Interviewer: The target is a universal stress protein from Cytophagales, possibly just one domain of it.

Target sequence: MNTHKTILVPTDFCVPSLNILRLALEEITEPRVNVVLLHCHTLDDSITERLFYSPARIIQDLMTDDFDEALSILRNRFENQIGELQIKLFHGHVQSVFDTLLDTLKIDAIYFSKSYRQHLSKRAFSATPYIVNGVIPYYELDLARRETSFERIKLENLFLN

Starting minibinder: DYELLEALKSSDLDEDEFKRGLYYALDLFIYRNEDSENFEEDYSDYVEFALDVKYEHLERKNQ

Predicted complex (target, then binder):
């Protein structure tokens, strides 16, 4: 096929959540995949404030130097396996809207972890209910599994704490 | 896209159903268009129309 498979991985914009992406890339057999990092973010109840909606600004406000650095390290380590990488927001609270987003993004598979304890701010919510009730094949990863390789030492202060 | 808002405008929905429909339309516009070059301006225009729809709904409830 001429189009790479696209995978979706949820993130809370905290460095430890990137272990979900790392484990997914270690398990995937395809030589190259596109990646969508999804964050579920509640918008204000004011329709008037939507006049100034900017997804780029929301992502910029959520991004920390630590997360950006960790993501850059991951992209470099998996440079040959990662095609396009995008960060996308989900604002709705309805399953059909979630399904529409994933269809628009052409998501082929979802990788997530129920054991990861998400750090959800006031405006964040969990994607897990939408993933498990959705129509896209999903794969649950076990983050309790630890790295035993030399690479764990290089990444430990960015991913494990 | 504007077809959803026009349907809401002429709908006989209660306040809760109307509000959910309005935000449903706003969210769908985002996901269908956010990669376009003029998205922020186009969404702002869409929101302005949605505000008109909301205002007309409120006027009908008060009559």
């Amino acid at each position: 096929m001429n189009t790479h498979k696209t995978i979706l991985v949820p993130t809370d914009f905290c460095v430890p959540s990137l272990n979900i992406l790392r484990l997914a890339l270690e398990e995937i057999t395809e030589p190259r995949v596109n990646v969508v990092l999804l964050h579920c973010h509640t918008l204000d109840d004011s329709i008037t404030e939507r006049l100034f909606y900017s997804p780029a600004r929301i992502i910029q406000d959520l991004m920390t130097d630590d997360f950006d650095e960790a993501l850059s390290i991951l992209r470099n380590r998996f440079e040959n396996q990662i095609g396009e990488l995008q960060i996308k927001l989900f604002h709705g609270h309805v399953q059909s809207v979630f399904d529409t987003l994933l269809d628009t993004l052409k998501i082929d598979a979802i990788y997530f972890s129920k054991s990861y304890r998400q750090h959800l701010s006031k405006r964040a919510f969990s994607a897990t209910p939408y993933i498990v009730n959705g129509v896209i094949p999903y794969y649950e990863l076990d983050l309790a599994r630890r790295e035993t390789s030399f690479e764990r030492i290089k990444l430990e202060n960015l991913f494990l704490n | 896209d504007y077809e959803l808002l026009e349907a809401l405008k002429s709908s006989d929905l209660d306040e809760d159903e109307f509000k959910r429909g309005l935000y449903y339309a706003l969210d769908l516009f985002i996901y269908r268009n956010e990669d376009s070059e003029n998205f922020e301006e186009d969404y702002s225009d869409y929101v302005e129309f949605a505000l008109d729809v909301k205002y007309e709904h409120l006027e009908r409830k008060n009559q």

Designer: Every structure and outcome here comes from a prediction model, and no binding has been measured.

Interviewer: Does Tyr23His, in the binder's second helix, weaken predicted binding?

Designer: No, it strengthens it, and this mutant becomes the baseline. Tyr23 lies against the target's Ile47 and Arg50, whereas His23 rests on its Asp45. A smaller ring that can donate hydrogen bonds may suit that acidic loop residue better.

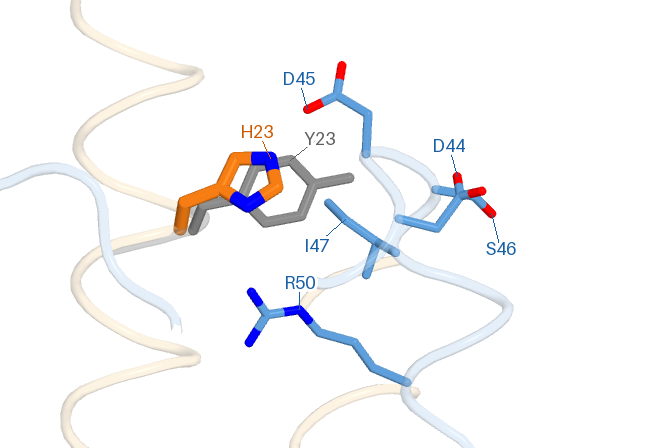
Tyr23His near the target's Asp45, Ile47 and Arg50, with the old side chain gray, the new one orange and target residues blue. Here and below, any dashes link polar atoms that lie close in one sampled model; the description keeps to bonds found in a majority of the models.

Interviewer: Assess whether His23Tyr, Leu26Phe and Glu48Asn together damage predicted binding.

Designer: They do, severely, and the model cannot place the binder reliably. The mutant undoes the histidine gain and puts a bulky ring where Leu26 fits against the target's Ile47 and Arg50. Crowding is plausible, though the third-helix swap at Glu48, which only grazes the target's Leu51, may contribute.

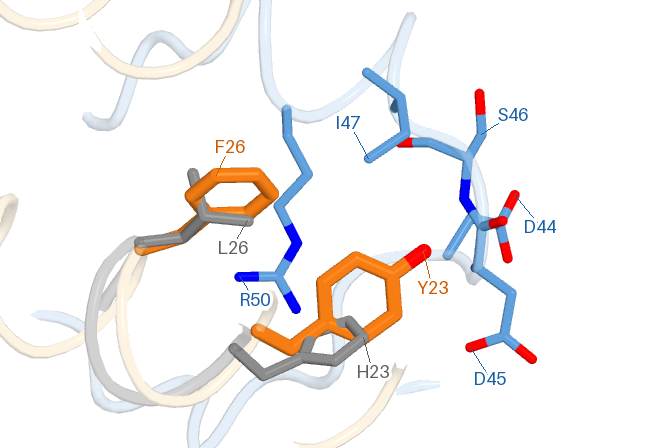
His23Tyr and Leu26Phe beside the target's Asp45, Ile47 and Arg50.

Interviewer: How does Glu40Gln with Tyr43Ala and Glu48Asp fare against the baseline?

Designer: It fares far worse in the prediction, with no dependable docking. In the baseline's third helix, Glu40 hydrogen-bonds to the target's Ser54, while Tyr43 hydrogen-bonds to its Arg50 and lies against Arg50 and Tyr53. Alanine offers neither ring nor hydroxyl, making it my main suspect among the three.

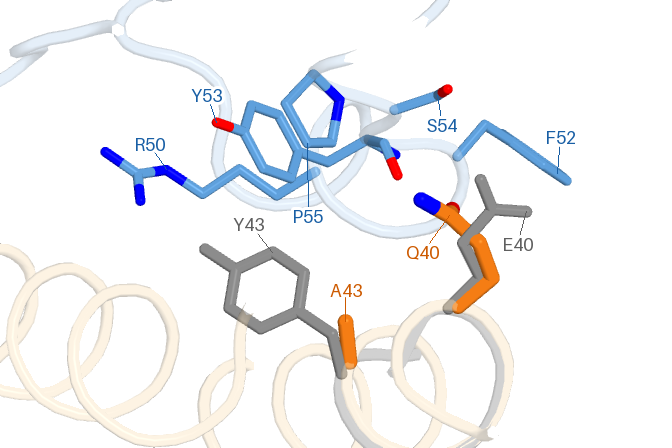
Tyr43Ala and Glu40Gln, overlaid on the baseline pose, near the target's Arg50, Tyr53 and Ser54.

Interviewer: Is Glu34Ile expected to make a weaker binder?

Designer: Yes, much weaker, and its placement becomes uncertain. Glu34, in the loop between the second and third helices, forms a salt bridge with the target's Lys88. Isoleucine cannot, but its branched, greasy side chain may also simply suit this loop poorly.

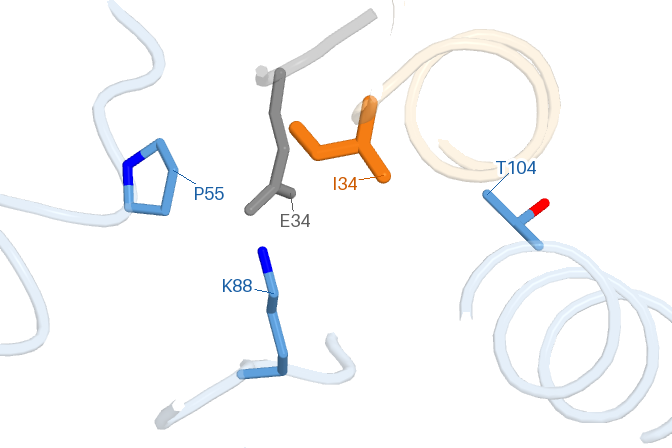
Glu34Ile with the target's Pro55, Lys88 and Thr104.

Interviewer: Do Ile30Asp, Leu51Ser and Tyr55Phe harm modelled binding?

Designer: They do, badly, leaving no convincing pose. The binder's Ile30 sits against the target's Tyr53, and the binder's Leu51 against the target's Ile47. Making both polar probably sacrifices hydrophobic packing, though their effects can't be separated. The binder's Tyr55 has no lasting contact to lose.

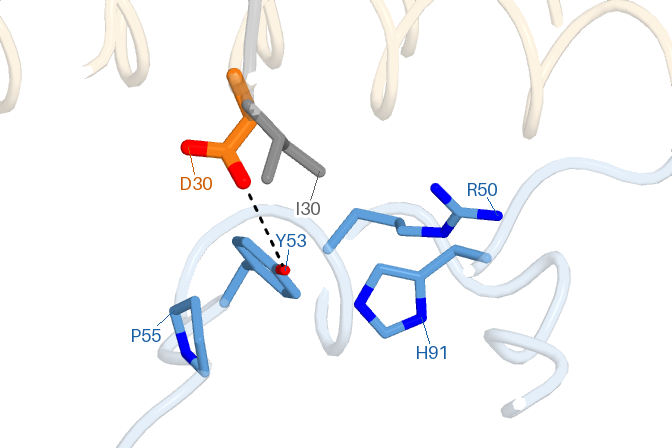
Ile30Asp among the target's Arg50, Tyr53, Pro55 and His91.

Interviewer: How does Asp52Ser compare with the baseline?

Designer: It is predicted to fare far worse. Neither side chain at this third-helix position consistently touches the target, and the binder's His23 even gains a hydrogen bond to the target's Arg50. The contacts don't explain the drop.

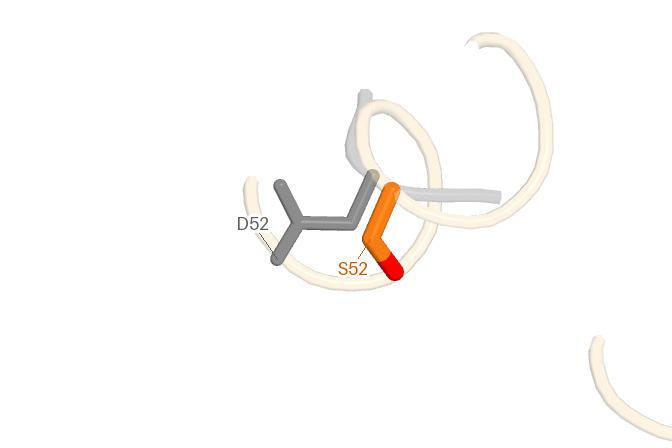
Asp52Ser, with no target residue near enough to draw.

Interviewer: Does Asp27Gln weaken computed binding?

Designer: Yes, greatly, and the model no longer settles on a pose. Asp27, on the second helix, forms a salt bridge with the target's Arg50. Glutamine is still polar, but longer and uncharged. Since this is a lone swap, it suggests that a short, negative side chain matters here.

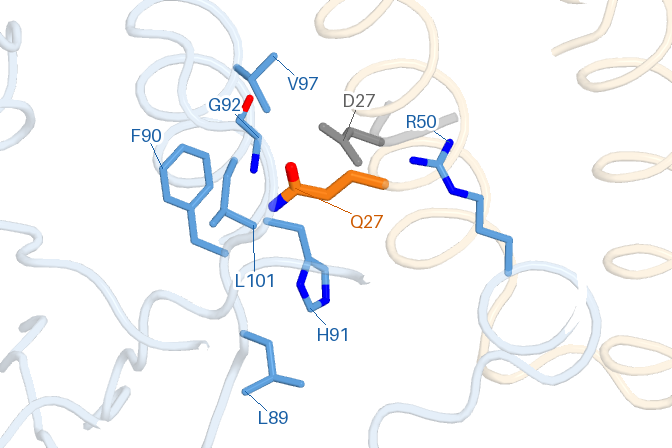
Asp27Gln near the target's Arg50, His91 and Gly92.

Interviewer: Assess whether Leu22Ile, Asp27Ile and Phe39Trp damage predicted binding.

Designer: They do; it suffers heavily, with no trustworthy pose. Removing the charge that pairs with the target's Arg50 could be enough. But the swaps also reshape the binder's Leu22, which touches the target's Ile47, and enlarge its Phe39, which meets the target's Tyr53.

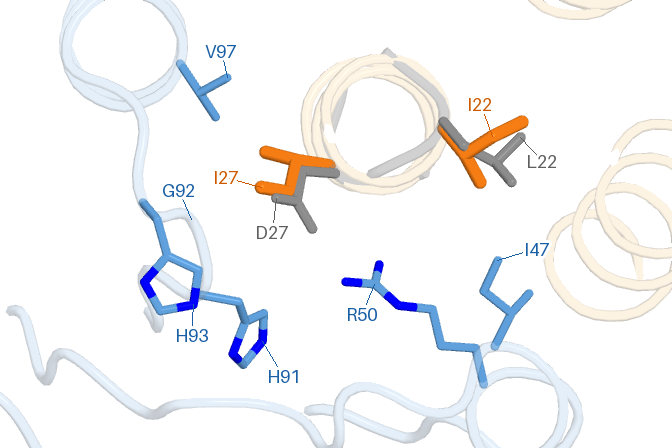
Asp27Ile and Leu22Ile, overlaid on the baseline pose, near the target's Ile47 and Arg50.

Interviewer: How does the mutant with Leu22Met, Ile30Phe and Tyr43Asp fare?

Designer: Far worse, the model predicts, and where it sits is unclear. Aspartate might pair with the target's Arg50, but it cannot replace the ring of Tyr43 against Arg50 and Tyr53. The other swaps alter side chains touching the target's Ile47 and Tyr53, so the blame may be shared.

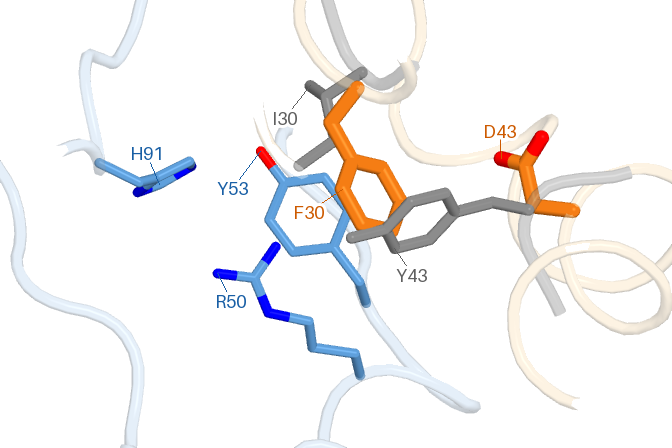
Tyr43Asp and Ile30Phe, overlaid on the baseline pose, with the target's Arg50, Tyr53 and His91.

Interviewer: Do Leu26Ile, Phe39Asp and Glu40Ile make a weaker binder in the model?

Designer: Yes, far weaker, without a reliable docking. The swaps change the shape facing the target's Ile47 and Arg50, remove a ring from beside its Tyr53, and take away the hydrogen-bond partner of its Ser54. Any of these could matter.

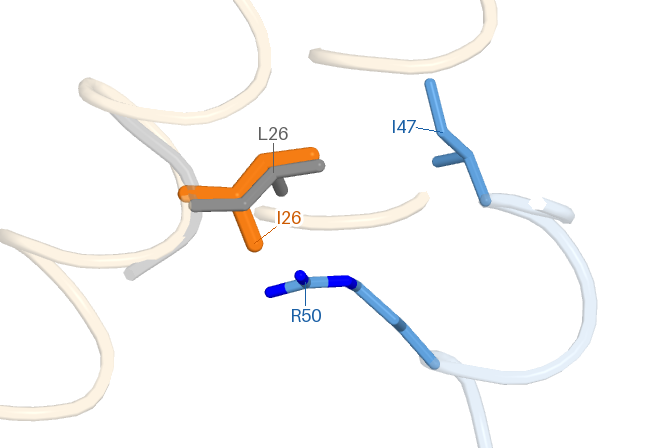
Leu26Ile, overlaid on the baseline pose, beside the target's Ile47 and Arg50.

Interviewer: Is the combination of Asp27Gly, Leu28Asp and Glu41Lys expected to hurt binding?

Designer: It is, sharply, and no firm pose emerges. Glycine cannot bridge to the target's Arg50 and tends to loosen helices. Aspartate puts a charge where Leu28 leans on the target's Thr100. The binder's Glu41 has no steady contact, so any effect there is probably indirect.

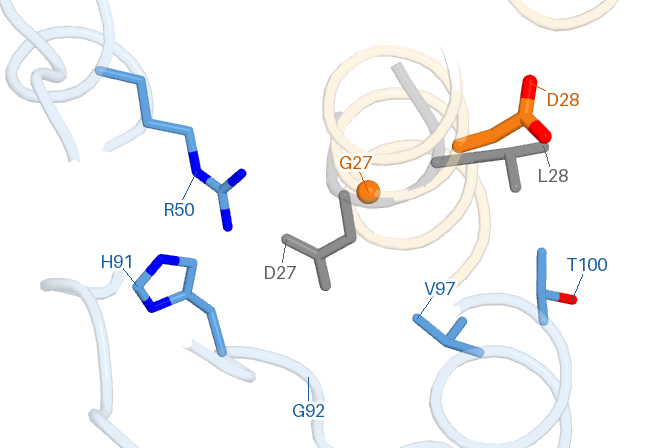
Asp27Gly and Leu28Asp, overlaid on the baseline pose, near the target's Arg50, Val97 and Thr100.

Interviewer: How does Lys19Arg with Leu26Glu and Glu48Thr compare with the baseline?

Designer: It fares far worse in the prediction, and its position is unresolved. Arginine keeps the positive charge that Lys19, on the second helix, offers the target's Asp45. Glutamate at 26 looks more disruptive, placing a charge beside the target's hydrophobic Ile47, though that swap isn't isolated.

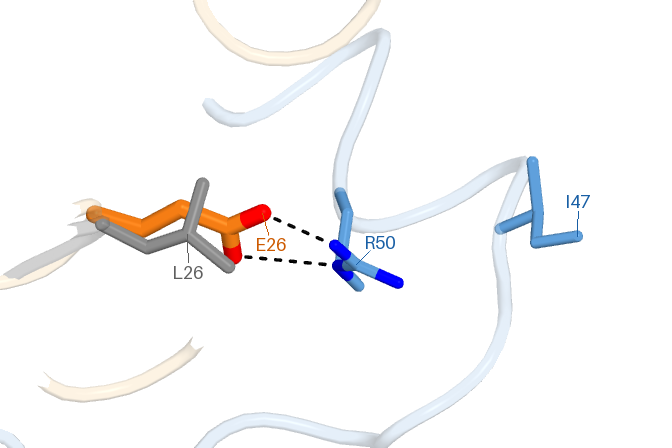
Leu26Glu next to the target's Ile47 and Arg50.

Interviewer: Do Phe29Tyr, Asp35Gly and Tyr55Glu weaken predicted binding?

Designer: No, they strengthen it, and all three enter the baseline. Binder positions 29 and 55 make no steady target contact before or after, and Gly35 gives up a salt bridge to the target's Lys88. Glycine might let the loop turn more easily, but the contacts don't account for the gain, and no one swap can be credited.

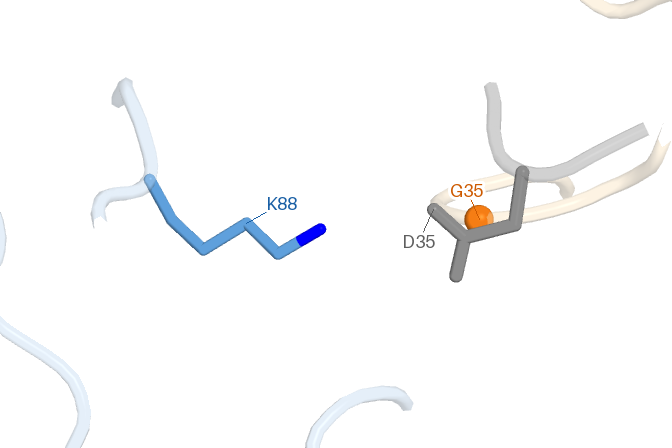
Asp35Gly with the target's Lys88.

Interviewer: Assess whether Leu22Glu, Tyr31His and Leu51Trp damage modelled binding.

Designer: They don't; it is about stable, so the baseline stays. His31, in the second helix, keeps tyrosine's packing on the target's Phe90, Val97 and Leu101 and its hydrogen bond to the His91 backbone. The binder's Trp51 still reaches the target's Ile47, while its Glu22 and Leu26 lose touch with that residue. The binder's His23 gains a hydrogen bond to the target's Asp45, so gains and losses may cancel.

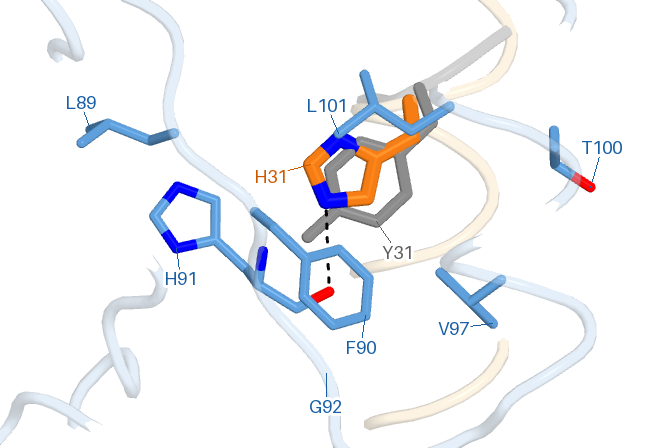
Tyr31His among the target's Phe90, His91, Val97 and Leu101.

Interviewer: How does the mutant with Asp27Asn, Phe39Asp and Val47Arg fare?

Designer: It is predicted to fare far worse, and the binder shifts. Asn27 hydrogen-bonds to the target's Arg50 but cannot form a salt bridge, and Asp39 leaves the target's Tyr53. The binder's Val47 nestles against the target's Ile47, Arg50 and Leu51, whereas the long arginine reaches to its Leu51 and Phe52. Lys19 also loses its bridge to the target's Asp45. The new contacts apparently don't compensate.

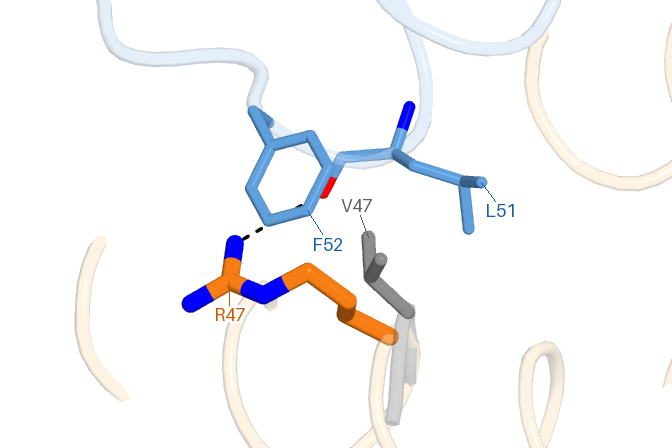
Val47Arg near the target's Leu51 and Phe52, with the old binder overlaid on the new pose.

Interviewer: Does Tyr31Val make a weaker binder in the prediction?

Designer: No, a stronger one, which becomes the baseline. Valine gives up tyrosine's contacts with the target's Phe90 and Val97 and the hydrogen bonds to its His91 and Thr104. It rests instead on the target's Thr100 and Leu101, while the binder's Ile30 gains contact with the target's His91. A compact side chain may let this end of the helix seat better.

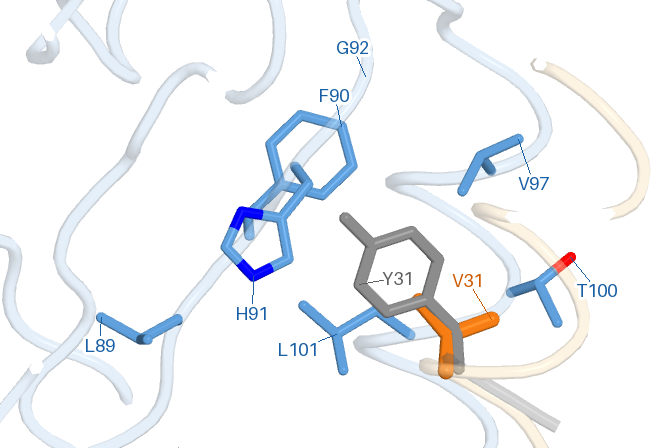
Tyr31Val near the target's His91, Val97, Thr100 and Leu101.

Interviewer: Does Ser44Ala harm computed binding?

Designer: It doesn't; binding holds about level, and the baseline is kept. Ser44, in the third helix, hydrogen-bonds to the backbone of the target's Leu51, which alanine merely brushes. That bond seems dispensable, or alanine's preference for helices offsets its loss.

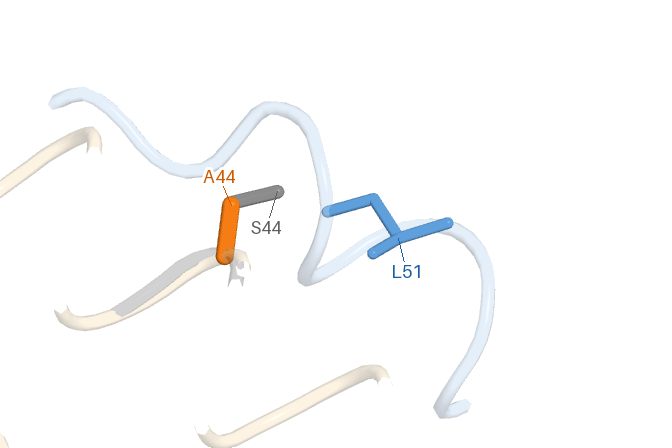
Ser44Ala beside the target's Leu51.

Interviewer: How does Glu34Ile with Ser44Val and Glu48Val fare against the baseline?

Designer: Far worse, by prediction. In this baseline Glu34 lies against the target's Pro55, and isoleucine moves over to its Leu89. Neither new valine holds a contact, and the binder's Ile30 and Val47 lose the target's His91 and Ile47, respectively. Glu34Ile is a suspect, having hurt alone, but a lost Lys88 bridge cannot be the explanation this time.

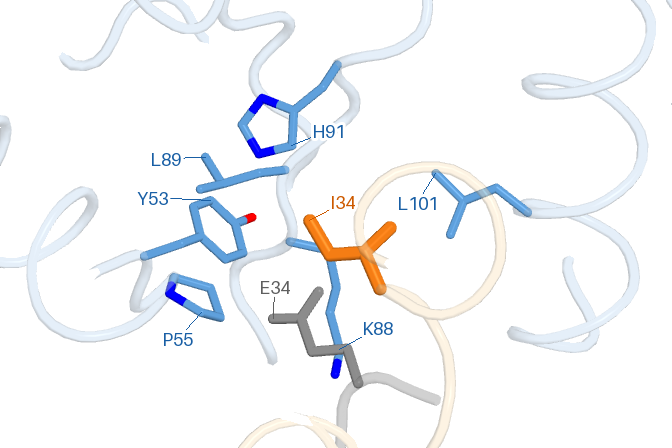
Glu34Ile among the target's Pro55, Lys88 and Leu89.

Interviewer: Does Ser44Val alone weaken predicted binding?

Designer: No, it is essentially unchanged, and the baseline stands. Valine trades the backbone hydrogen bond for packing on the target's Leu51. The binder's His23 gains hydrogen bonds to the target's Asp45 and Arg50, while its Glu40 and Val47 lose the target's Ser54 and Ile47. This points to the other two swaps as the likelier causes of the previous drop.

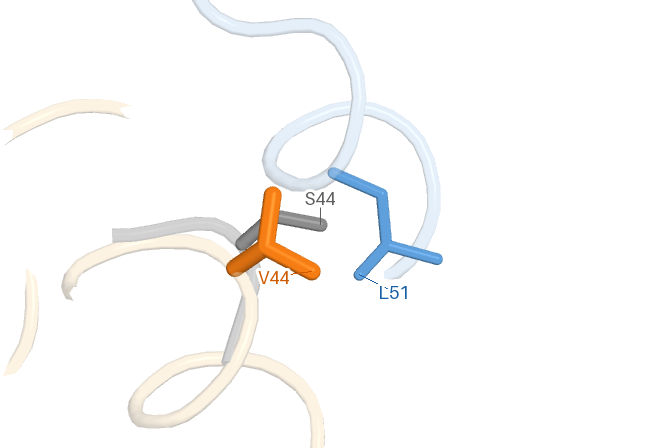
Ser44Val beside the target's Leu51.

Interviewer: Which design is best overall?

Designer: The one carrying Tyr23His, Phe29Tyr, Tyr31Val, Asp35Gly and Tyr55Glu. It is predicted to bind far better than the start, and the model is confident of its interface.

Final sequence: DYELLEALKSSDLDEDEFKRGLHYALDLYIVRNEGSENFEEDYSDYVEFALDVKEEHLERKNQ

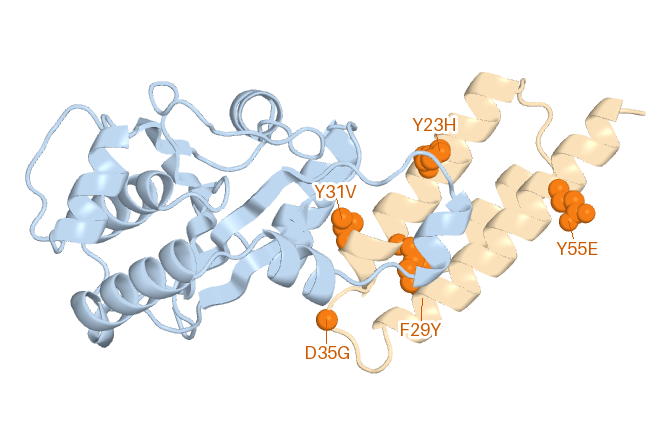
The final complex, with the target pale blue, the binder pale orange and side chains that differ from the start as orange spheres.

Interviewer: What does this target want from a binder?

Designer: The predictions favor two helices gathered around the target's Ile47, Arg50 and Tyr53. The clearest requirement is the binder's Asp27, a short acid paired with Arg50; every mutant replacing it does far worse. Around it, they favor hydrophobic Leu26, Ile30 and Val47 and aromatic Phe39 and Tyr43, although that evidence comes only from combined swaps.

At one edge, they favor the binder's His23 beside the target's Asp45, with Lys19 supplying a positive charge. At the other, they favor compact Val31 on the target's Thr100 and Leu101, alongside the binder's Leu28. Binder position 44 accepts serine, alanine or valine, and positions 22 and 51 show some tolerance.

The predictions argue against charging the central hydrophobic positions, removing the rings that face the target's Tyr53, and putting isoleucine at binder position 34. They also favor keeping the binder's Asp52, a reminder that a residue can matter without touching the target.